Substitutions in a minibinder against a PadR family transcriptional regulator

Target sequence: MKQARAIIASPQKITSRRGKTFKNDELLILILYLVRINPTHGYEIIKSIENYSMGVYSPSSGVIYPNLTHLEELGYAKTQVAEGARKKFLITATGIDYLDENEQAVERVLVKLKALVLEKHPVKNLEIHYAIENLKISVRSKMRNENITREETDKIAQAIHEATVKINTI

Starting binder, 84 residues: SEQQRQYELVESMLGNAAEMVDMLEDAARRGDRDKTRELKRFARPYLDRLLPKIEAFYRRYPNEEIYRNWMRRYNELMRRHDAA

The two are predicted to dock like this:
């Protein structure tokens, strides 16, 4: 338990073509934050980061999978076999506690992500962008389930329709 | 339990390695030589780290059925990686 901070602060260098966008501990926090919002599959975390950053940051599988393993080693995340034998990454209670106890570090990472995006894309409201990306990720994850039923797809479509109706009344 | 947690970690790593090899094989089938080379370079260190985890588990919690199952899966992933 107490070694979790030291492990997260590991000096292990994770590099990309453009140099190191996020330090090791920052990337772990970003991944864990995203897993908390949208439990998702391993490679889809790569897509999630790409979409959240509007393409400014595109981590490789060589960066993401070791970090996912590290989060599991720390006990902050776990995998679960979802229907259709695909693995899904889920935040644990310990992971939630970690994010809650480290709100300043989480905020710094999110501010850094926002700054990277705004430098390239002058978007007026990133909160709406993130909400839309969360919706898209959730829908794609459900639609990739080979065992998804017609009833389930109808429920997804209805949920989206209801959101549209509510937005139109604002 | 700690044993169950470590078991699940190795299972997770095997699953992750399978995803990385799946992506590698998909790039190879498409004829994307640059992506194949890149994905092969990323997958190999992950596979190299997986083997010590399997061996460490066996040293701590000896079980021949688990070990043989994991080594069979690991060796197949290595074969697929090398062949791609």
């Amino acid at each position: 338990m107490k070694q979790a901070r030291a492990i997260i602060a590991s000096p292990q260098k994770i590099t990309s073509r453009r140099g190191k966008t996020f330090k090791n501990d920052e990337l772990l926090i970003l991944i864990l934050y995203l897993v908390r919002i949208n439990p998702t599959h391993g490679y889809e975390i790569i897509k999630s980061i790409e979409n959240y950053s509007m393409g400014v940051y595109s981590p490789s599988s060589g960066v993401i999978y070791p970090n996912l393993t590290h989060l599991e080693e720390l006990g902050y995340a776990k995998t679960q076999v979802a229907e259709g034998a695909r693995k899904k990454f889920l935040i644990t209670a310990t992971g939630i506690d970690y994010l809650d106890e480290n709100e300043q570090a989480v905020e710094r990472v999110l501010v850094k992500l926002k700054a990277l995006v705004l430098e390239k894309h002058p978007v007026k409201n990133l909160e709406i962008h993130y909400a839309i990306e969360n919706l898209k990720i959730s829908v794609r994850s459900k639609m990739r389930n080979e065992n998804i039923t017609r009833e389930e797809t109808d429920k997804i479509a209805q949920a989206i329709h209801e959101a549209t109706v509510k937005i139109n009344t604002i | 339990s700690e044993q169950q947690r470590q078991y699940e970690l190795v299972e997770s790593m095997l699953g992750n390695a399978a995803e990385m090899v799946d992506m590698l094989e998909d790039a190879a089938r498409r004829g994307d030589r640059d992506k194949t080379r890149e994905l092969k370079r990323f997958a190999r260190p992950y596979l190299d780290r997986l083997l010590p985890k399997i061996e460490a588990f066996y040293r701590r919690y000896p079980n021949e059925e688990i070990y043989r199952n994991w080594m069979r899966r690991y060796n197949e992933l290595m074969r697929r990686h090398d062949a791609a």

The site on this PadR family regulator was mostly helical, running through target G42, Y43, I46, S61, G62, Y65, P66, L68, T69, E72 and E73, with S60 in a loop and T79, K87 and F89 on strands. The binder faced it with helices 1 and 2. All structures and outcomes here came from modelling, and none was measured in a lab. Each step was made on the baseline, meaning the best design up to that point, and compared with it.

Step 1. Y46M and K53I changed binder helix 2, where Y46 packed against target Y65 and P66 and hydrogen-bonded to T69, and K53 formed a salt bridge with target E73. Predicted affinity was far lower, and the starting design remained the baseline. The variant could not be placed reliably. Neither new side chain could supply the original polar interaction, though their separate costs were unknown.

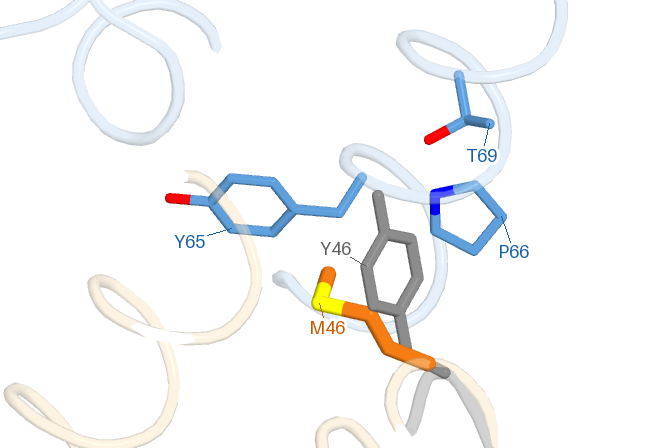
Y46M overlaid on the earlier pose near target Y65, P66 and T69, with the old side chain gray, the new one orange and target residues blue. Throughout, dashed lines are the polar contacts of just the one model drawn; some don't hold up in repeat predictions, and the text doesn't count them.

Step 2. L9T replaced a helix 1 leucine that rested against target E73. This variant was predicted to bind much worse and had no dependable pose. Threonine is shorter and less suited to helices, so it probably could not cover the glutamate's aliphatic stem as leucine had.

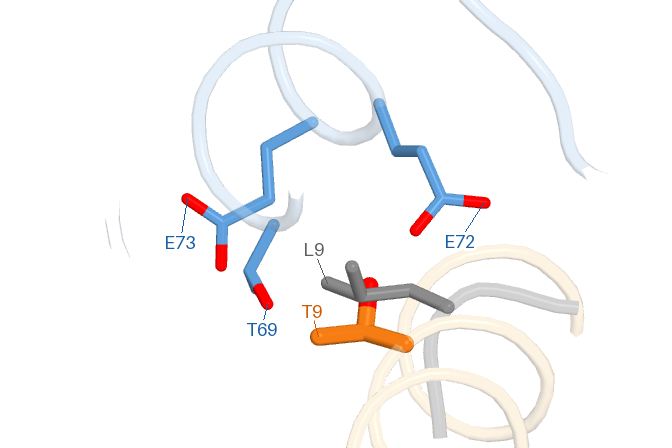
L9T beside target T69, E72 and E73.

Step 3. R5H and L9S altered an arginine with no consistent target contact and the leucine lying on target E73. The pair was predicted to be very harmful, leaving the binding mode uncertain. Loss of leucine's nonpolar bulk would fit step 2, but R5H may have contributed.

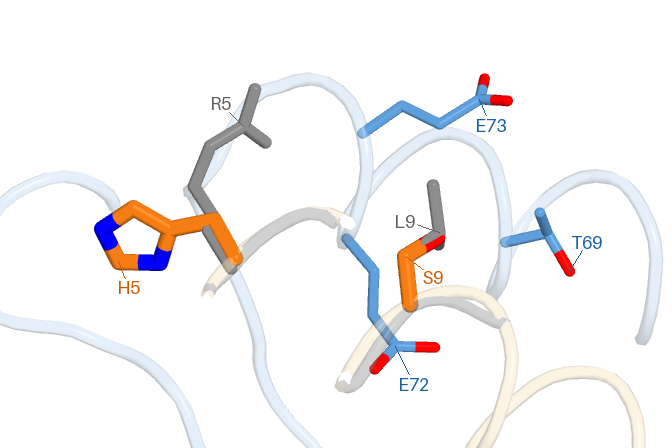
L9S and R5H overlaid on the earlier pose, with target T69, E72 and E73.

Step 4. E19Q changed a helix 1 glutamate that both packed against and hydrogen-bonded to target Y65. The result was expected to be a far weaker binder, and no clear pose emerged. Glutamine has nearly the same shape, which suggested that the charged carboxylate mattered, perhaps as a better acceptor for the tyrosine hydroxyl.

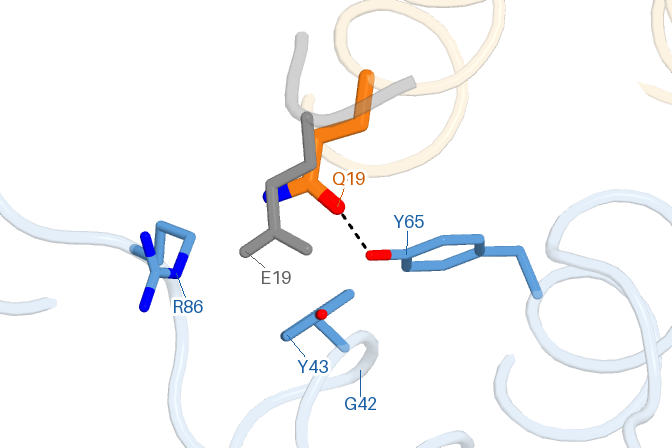
E19Q among target G42, Y43, Y65 and R86.

Step 5. L9M came with E11R, at positions where L9 leaned on target E73 and E11 only grazed target K87. Predicted affinity fell sharply, and the model did not settle on a complex. Methionine may have fitted less snugly than branched leucine, or arginine may have repelled K87.

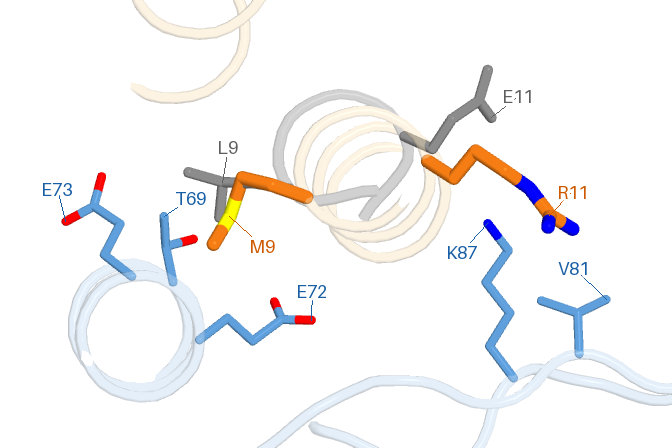
L9M and E11R with target T69, E72, E73, V81 and K87.

Step 6. L9Q put an amide in place of the leucine against target E73. It was predicted to bind far worse, with no trustworthy placement. Since both a short and a longer polar residue had fared badly on their own, leucine's nonpolar shape seemed to count for more than a possible hydrogen bond.

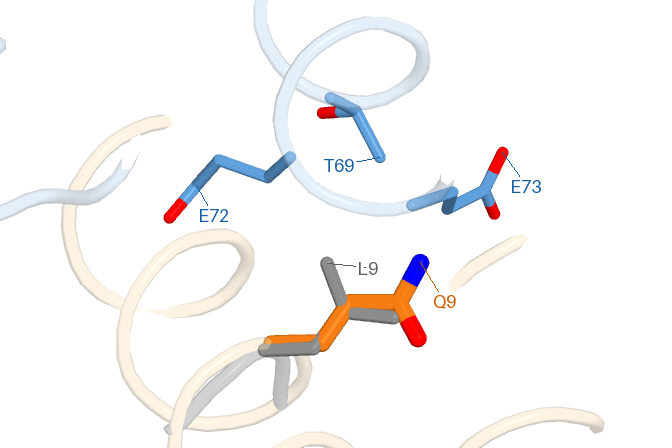
L9Q overlaid on the earlier pose by target T69, E72 and E73.

Step 7. N16W and M78R were made together. On helix 1, N16 touched target Y65 and hydrogen-bonded to K87, while M78 on helix 3 had no lasting target contact. Predicted affinity was higher, and both substitutions entered the baseline. W16 gave up the K87 bond but packed against target G42, Y65, L68, T79 and F89 and hydrogen-bonded to E72. R78 stayed out of the interface. The indole filling a largely nonpolar pocket was the likelier explanation, although it was not tested alone.

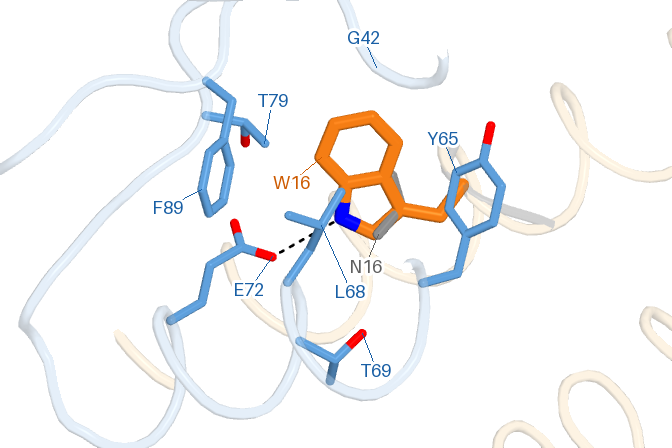
N16W among target G42, Y65, L68, T69, E72, T79 and F89.

Step 8. E11D shortened the helix 1 glutamate that brushed target K87. This was predicted to be helpful and was carried forward. D11 formed a salt bridge with K87, probably because the shorter side chain held the same charge in a better position, near the lysine that N16 had previously engaged.

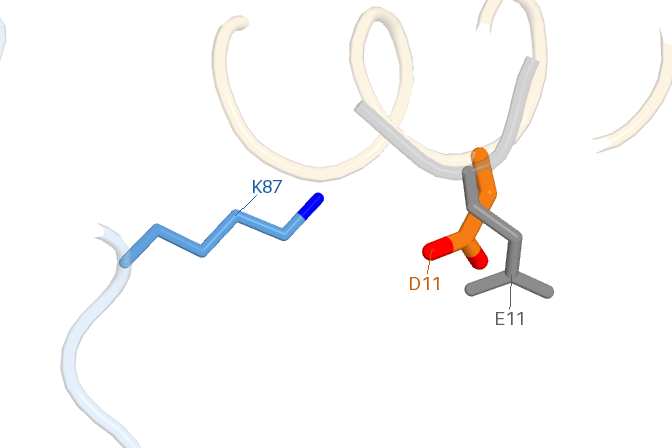
E11D next to target K87.

Step 9. Y46I and R49Q replaced the tyrosine contacting target Y65, P66 and T69 and a helix 2 arginine that just reached P66. The variant was expected to be a much weaker binder, and its position on the target was unresolved. Like methionine, isoleucine lacks the ring and hydroxyl, a plausible cause, though R49Q could have shared the blame.

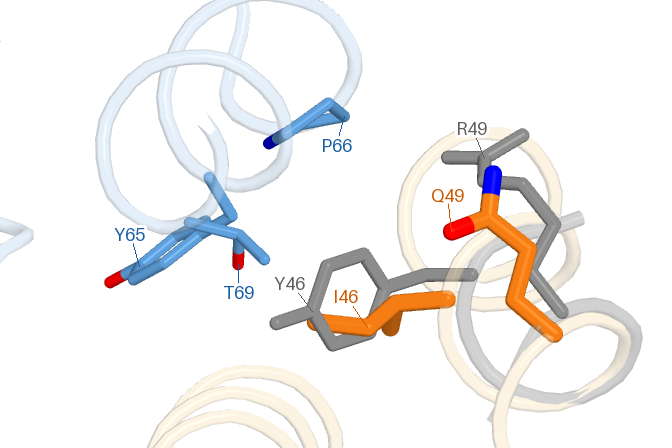
Y46I and R49Q overlaid on the earlier pose, with target Y65, P66 and T69.

Step 10. L9V and E19I changed the leucine now touching target E72 and E73 and the glutamate bonded to target Y65. Predicted affinity was much lower, with no reliable pose. Valine has less reach and isoleucine cannot accept a hydrogen bond, so either could have been responsible.

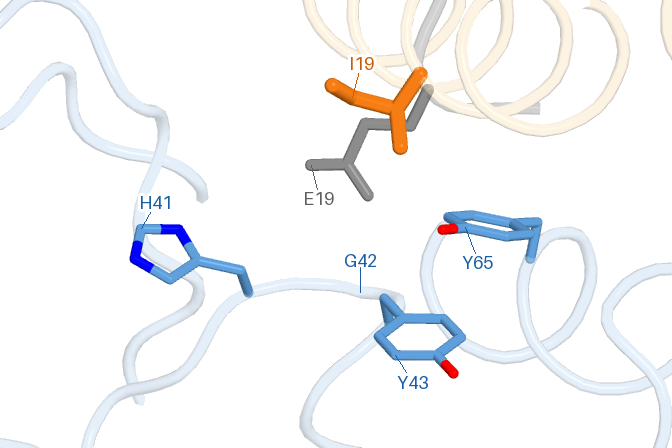
E19I overlaid on the earlier pose near target H41, G42, Y43 and Y65.

Step 11. D11W and M20F put aromatics where D11 paired with target K87 and M20, on helix 1, lay against target Y65. Together they were predicted to be very harmful, and the docking became uncertain. Tryptophan could not keep the salt bridge, and a rigid phenyl ring may have crowded Y65.

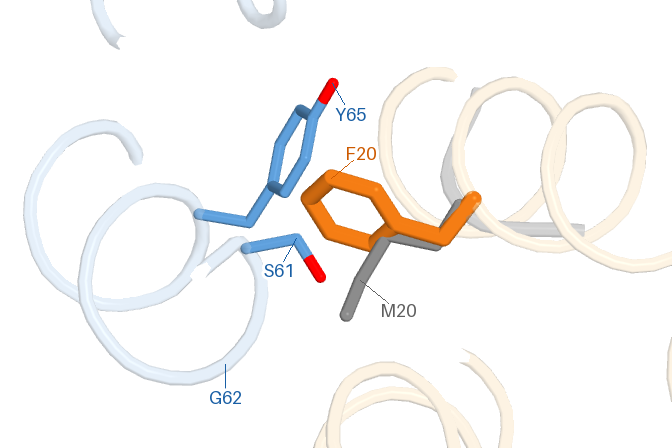
M20F overlaid on the earlier pose beside target S61, G62 and Y65.

Step 12. A28V enlarged a helix 1 alanine that made no regular contact with the target. The design was predicted to bind much worse. V28 made none either, so contacts did not explain the result. A beta-branched residue might have disturbed the binder's own helix or packing.

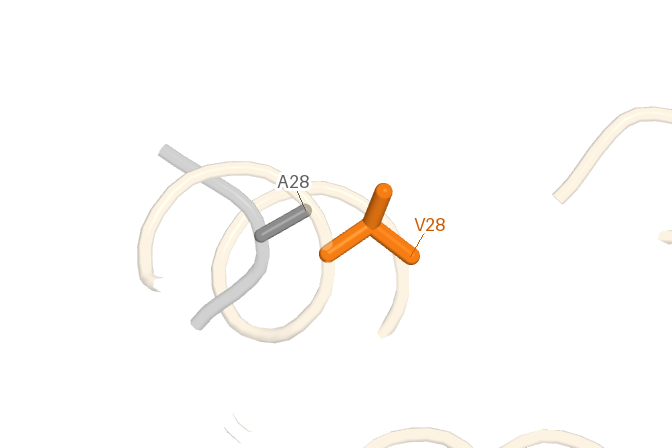
A28V, with no target residue close enough to draw.

Step 13. F42L replaced the helix 2 phenylalanine lying over target S60 and G62. Predicted affinity dropped steeply, and no convincing pose was found. Glycine leaves backbone exposed, which a flat ring could probably cover better than leucine.

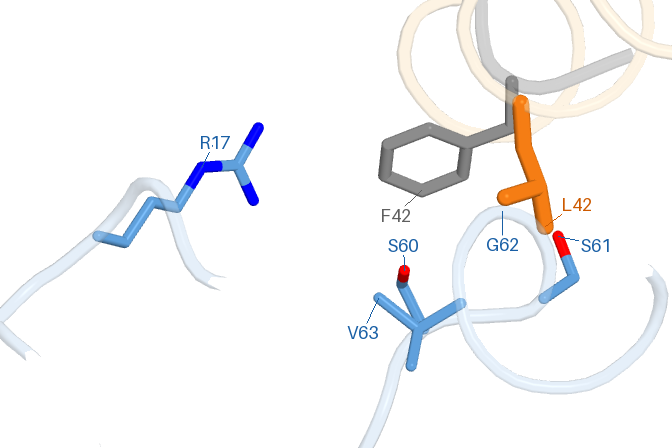
F42L overlaid on the earlier pose with target R17, S60, S61, G62 and V63.

Step 14. W16M and Y46M changed the tryptophan in the pocket by target L68 and F89 and the tyrosine on target Y65, P66 and T69. A far weaker binder was expected from this pair, whose placement was unreliable. Methionine offered neither the broad surface nor the hydrogen bond donor of these aromatics, but the two effects could not be separated.

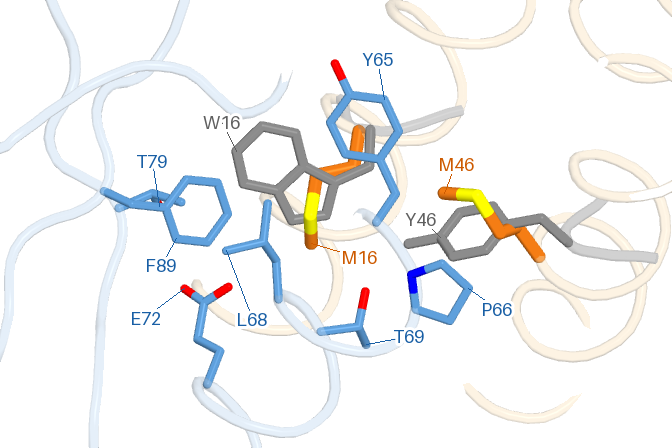
W16M and Y46M with target Y65, P66, L68, T69, E72, T79 and F89.

Step 15. S12D and E19L replaced helix 1 residues that hydrogen-bonded to target E72 and Y65, respectively. The variant was predicted to bind far worse and lacked a clear pose. Aspartate probably repelled E72, while leucine, like the other replacements at 19, removed the carboxylate.

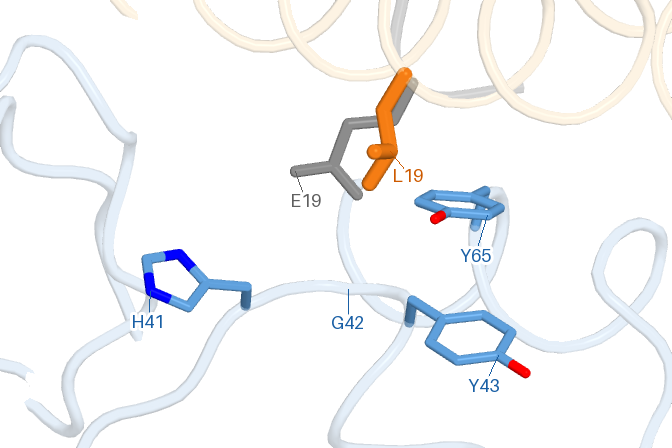
E19L overlaid on the earlier pose near target H41, G42, Y43 and Y65.

Step 16. L39N and P45A both lay in helix 2, where L39 skimmed target S61 and P45 had no persistent target contact. Predicted affinity was higher, and the pair was kept. N39 still only skimmed S61 and A45 stayed off the interface, but binder M20 now packed against S61. Removing a proline may have regularized the helix, although the contacts explained little and neither substitution was isolated.

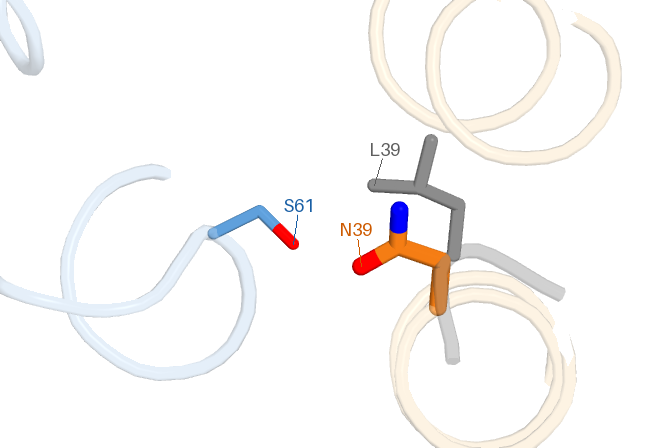
L39N beside target S61.

The best design overall carried E11D, N16W, L39N, P45A and M78R. It was predicted to bind far better than the start, with a confidently modelled interface.

Final binder: SEQQRQYELVDSMLGWAAEMVDMLEDAARRGDRDKTRENKRFARAYLDRLLPKIEAFYRRYPNEEIYRNWMRRYNELRRRHDAA

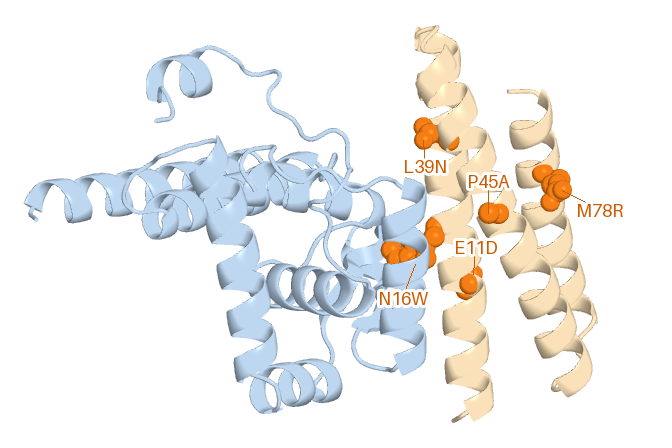
The final complex, with the target pale blue, the binder pale orange and side chains that differ from the start shown as orange spheres.

For this target, the predictions favored aromatic packing backed by well-placed polar groups. On binder helix 1, that meant leucine at 9 against target E72 and E73, a short acid at 11 for K87, serine at 12 donating to E72, and tryptophan at 16 in the pocket lined by Y65, L68 and F89. Position 19 wanted glutamate, which in the final model bonded to target Y65 and the Y43 backbone. Binder M13 covered target T69, and M20 and M23 covered S61 and Y65, though none was tested alone.

On helix 2, the predictions favored phenylalanine at 42 over target S60 and G62, tyrosine at 46 against Y65, P66 and T69, and lysine at 53 facing E73. The clearest things to avoid were polar residues at 9, loss of the charge at 19, leucine at 42 and valine at 28, away from the interface. Evidence against stripping the rings from 16 and 46, or placing like charges opposite target E72 and K87, came only from paired substitutions and was less certain.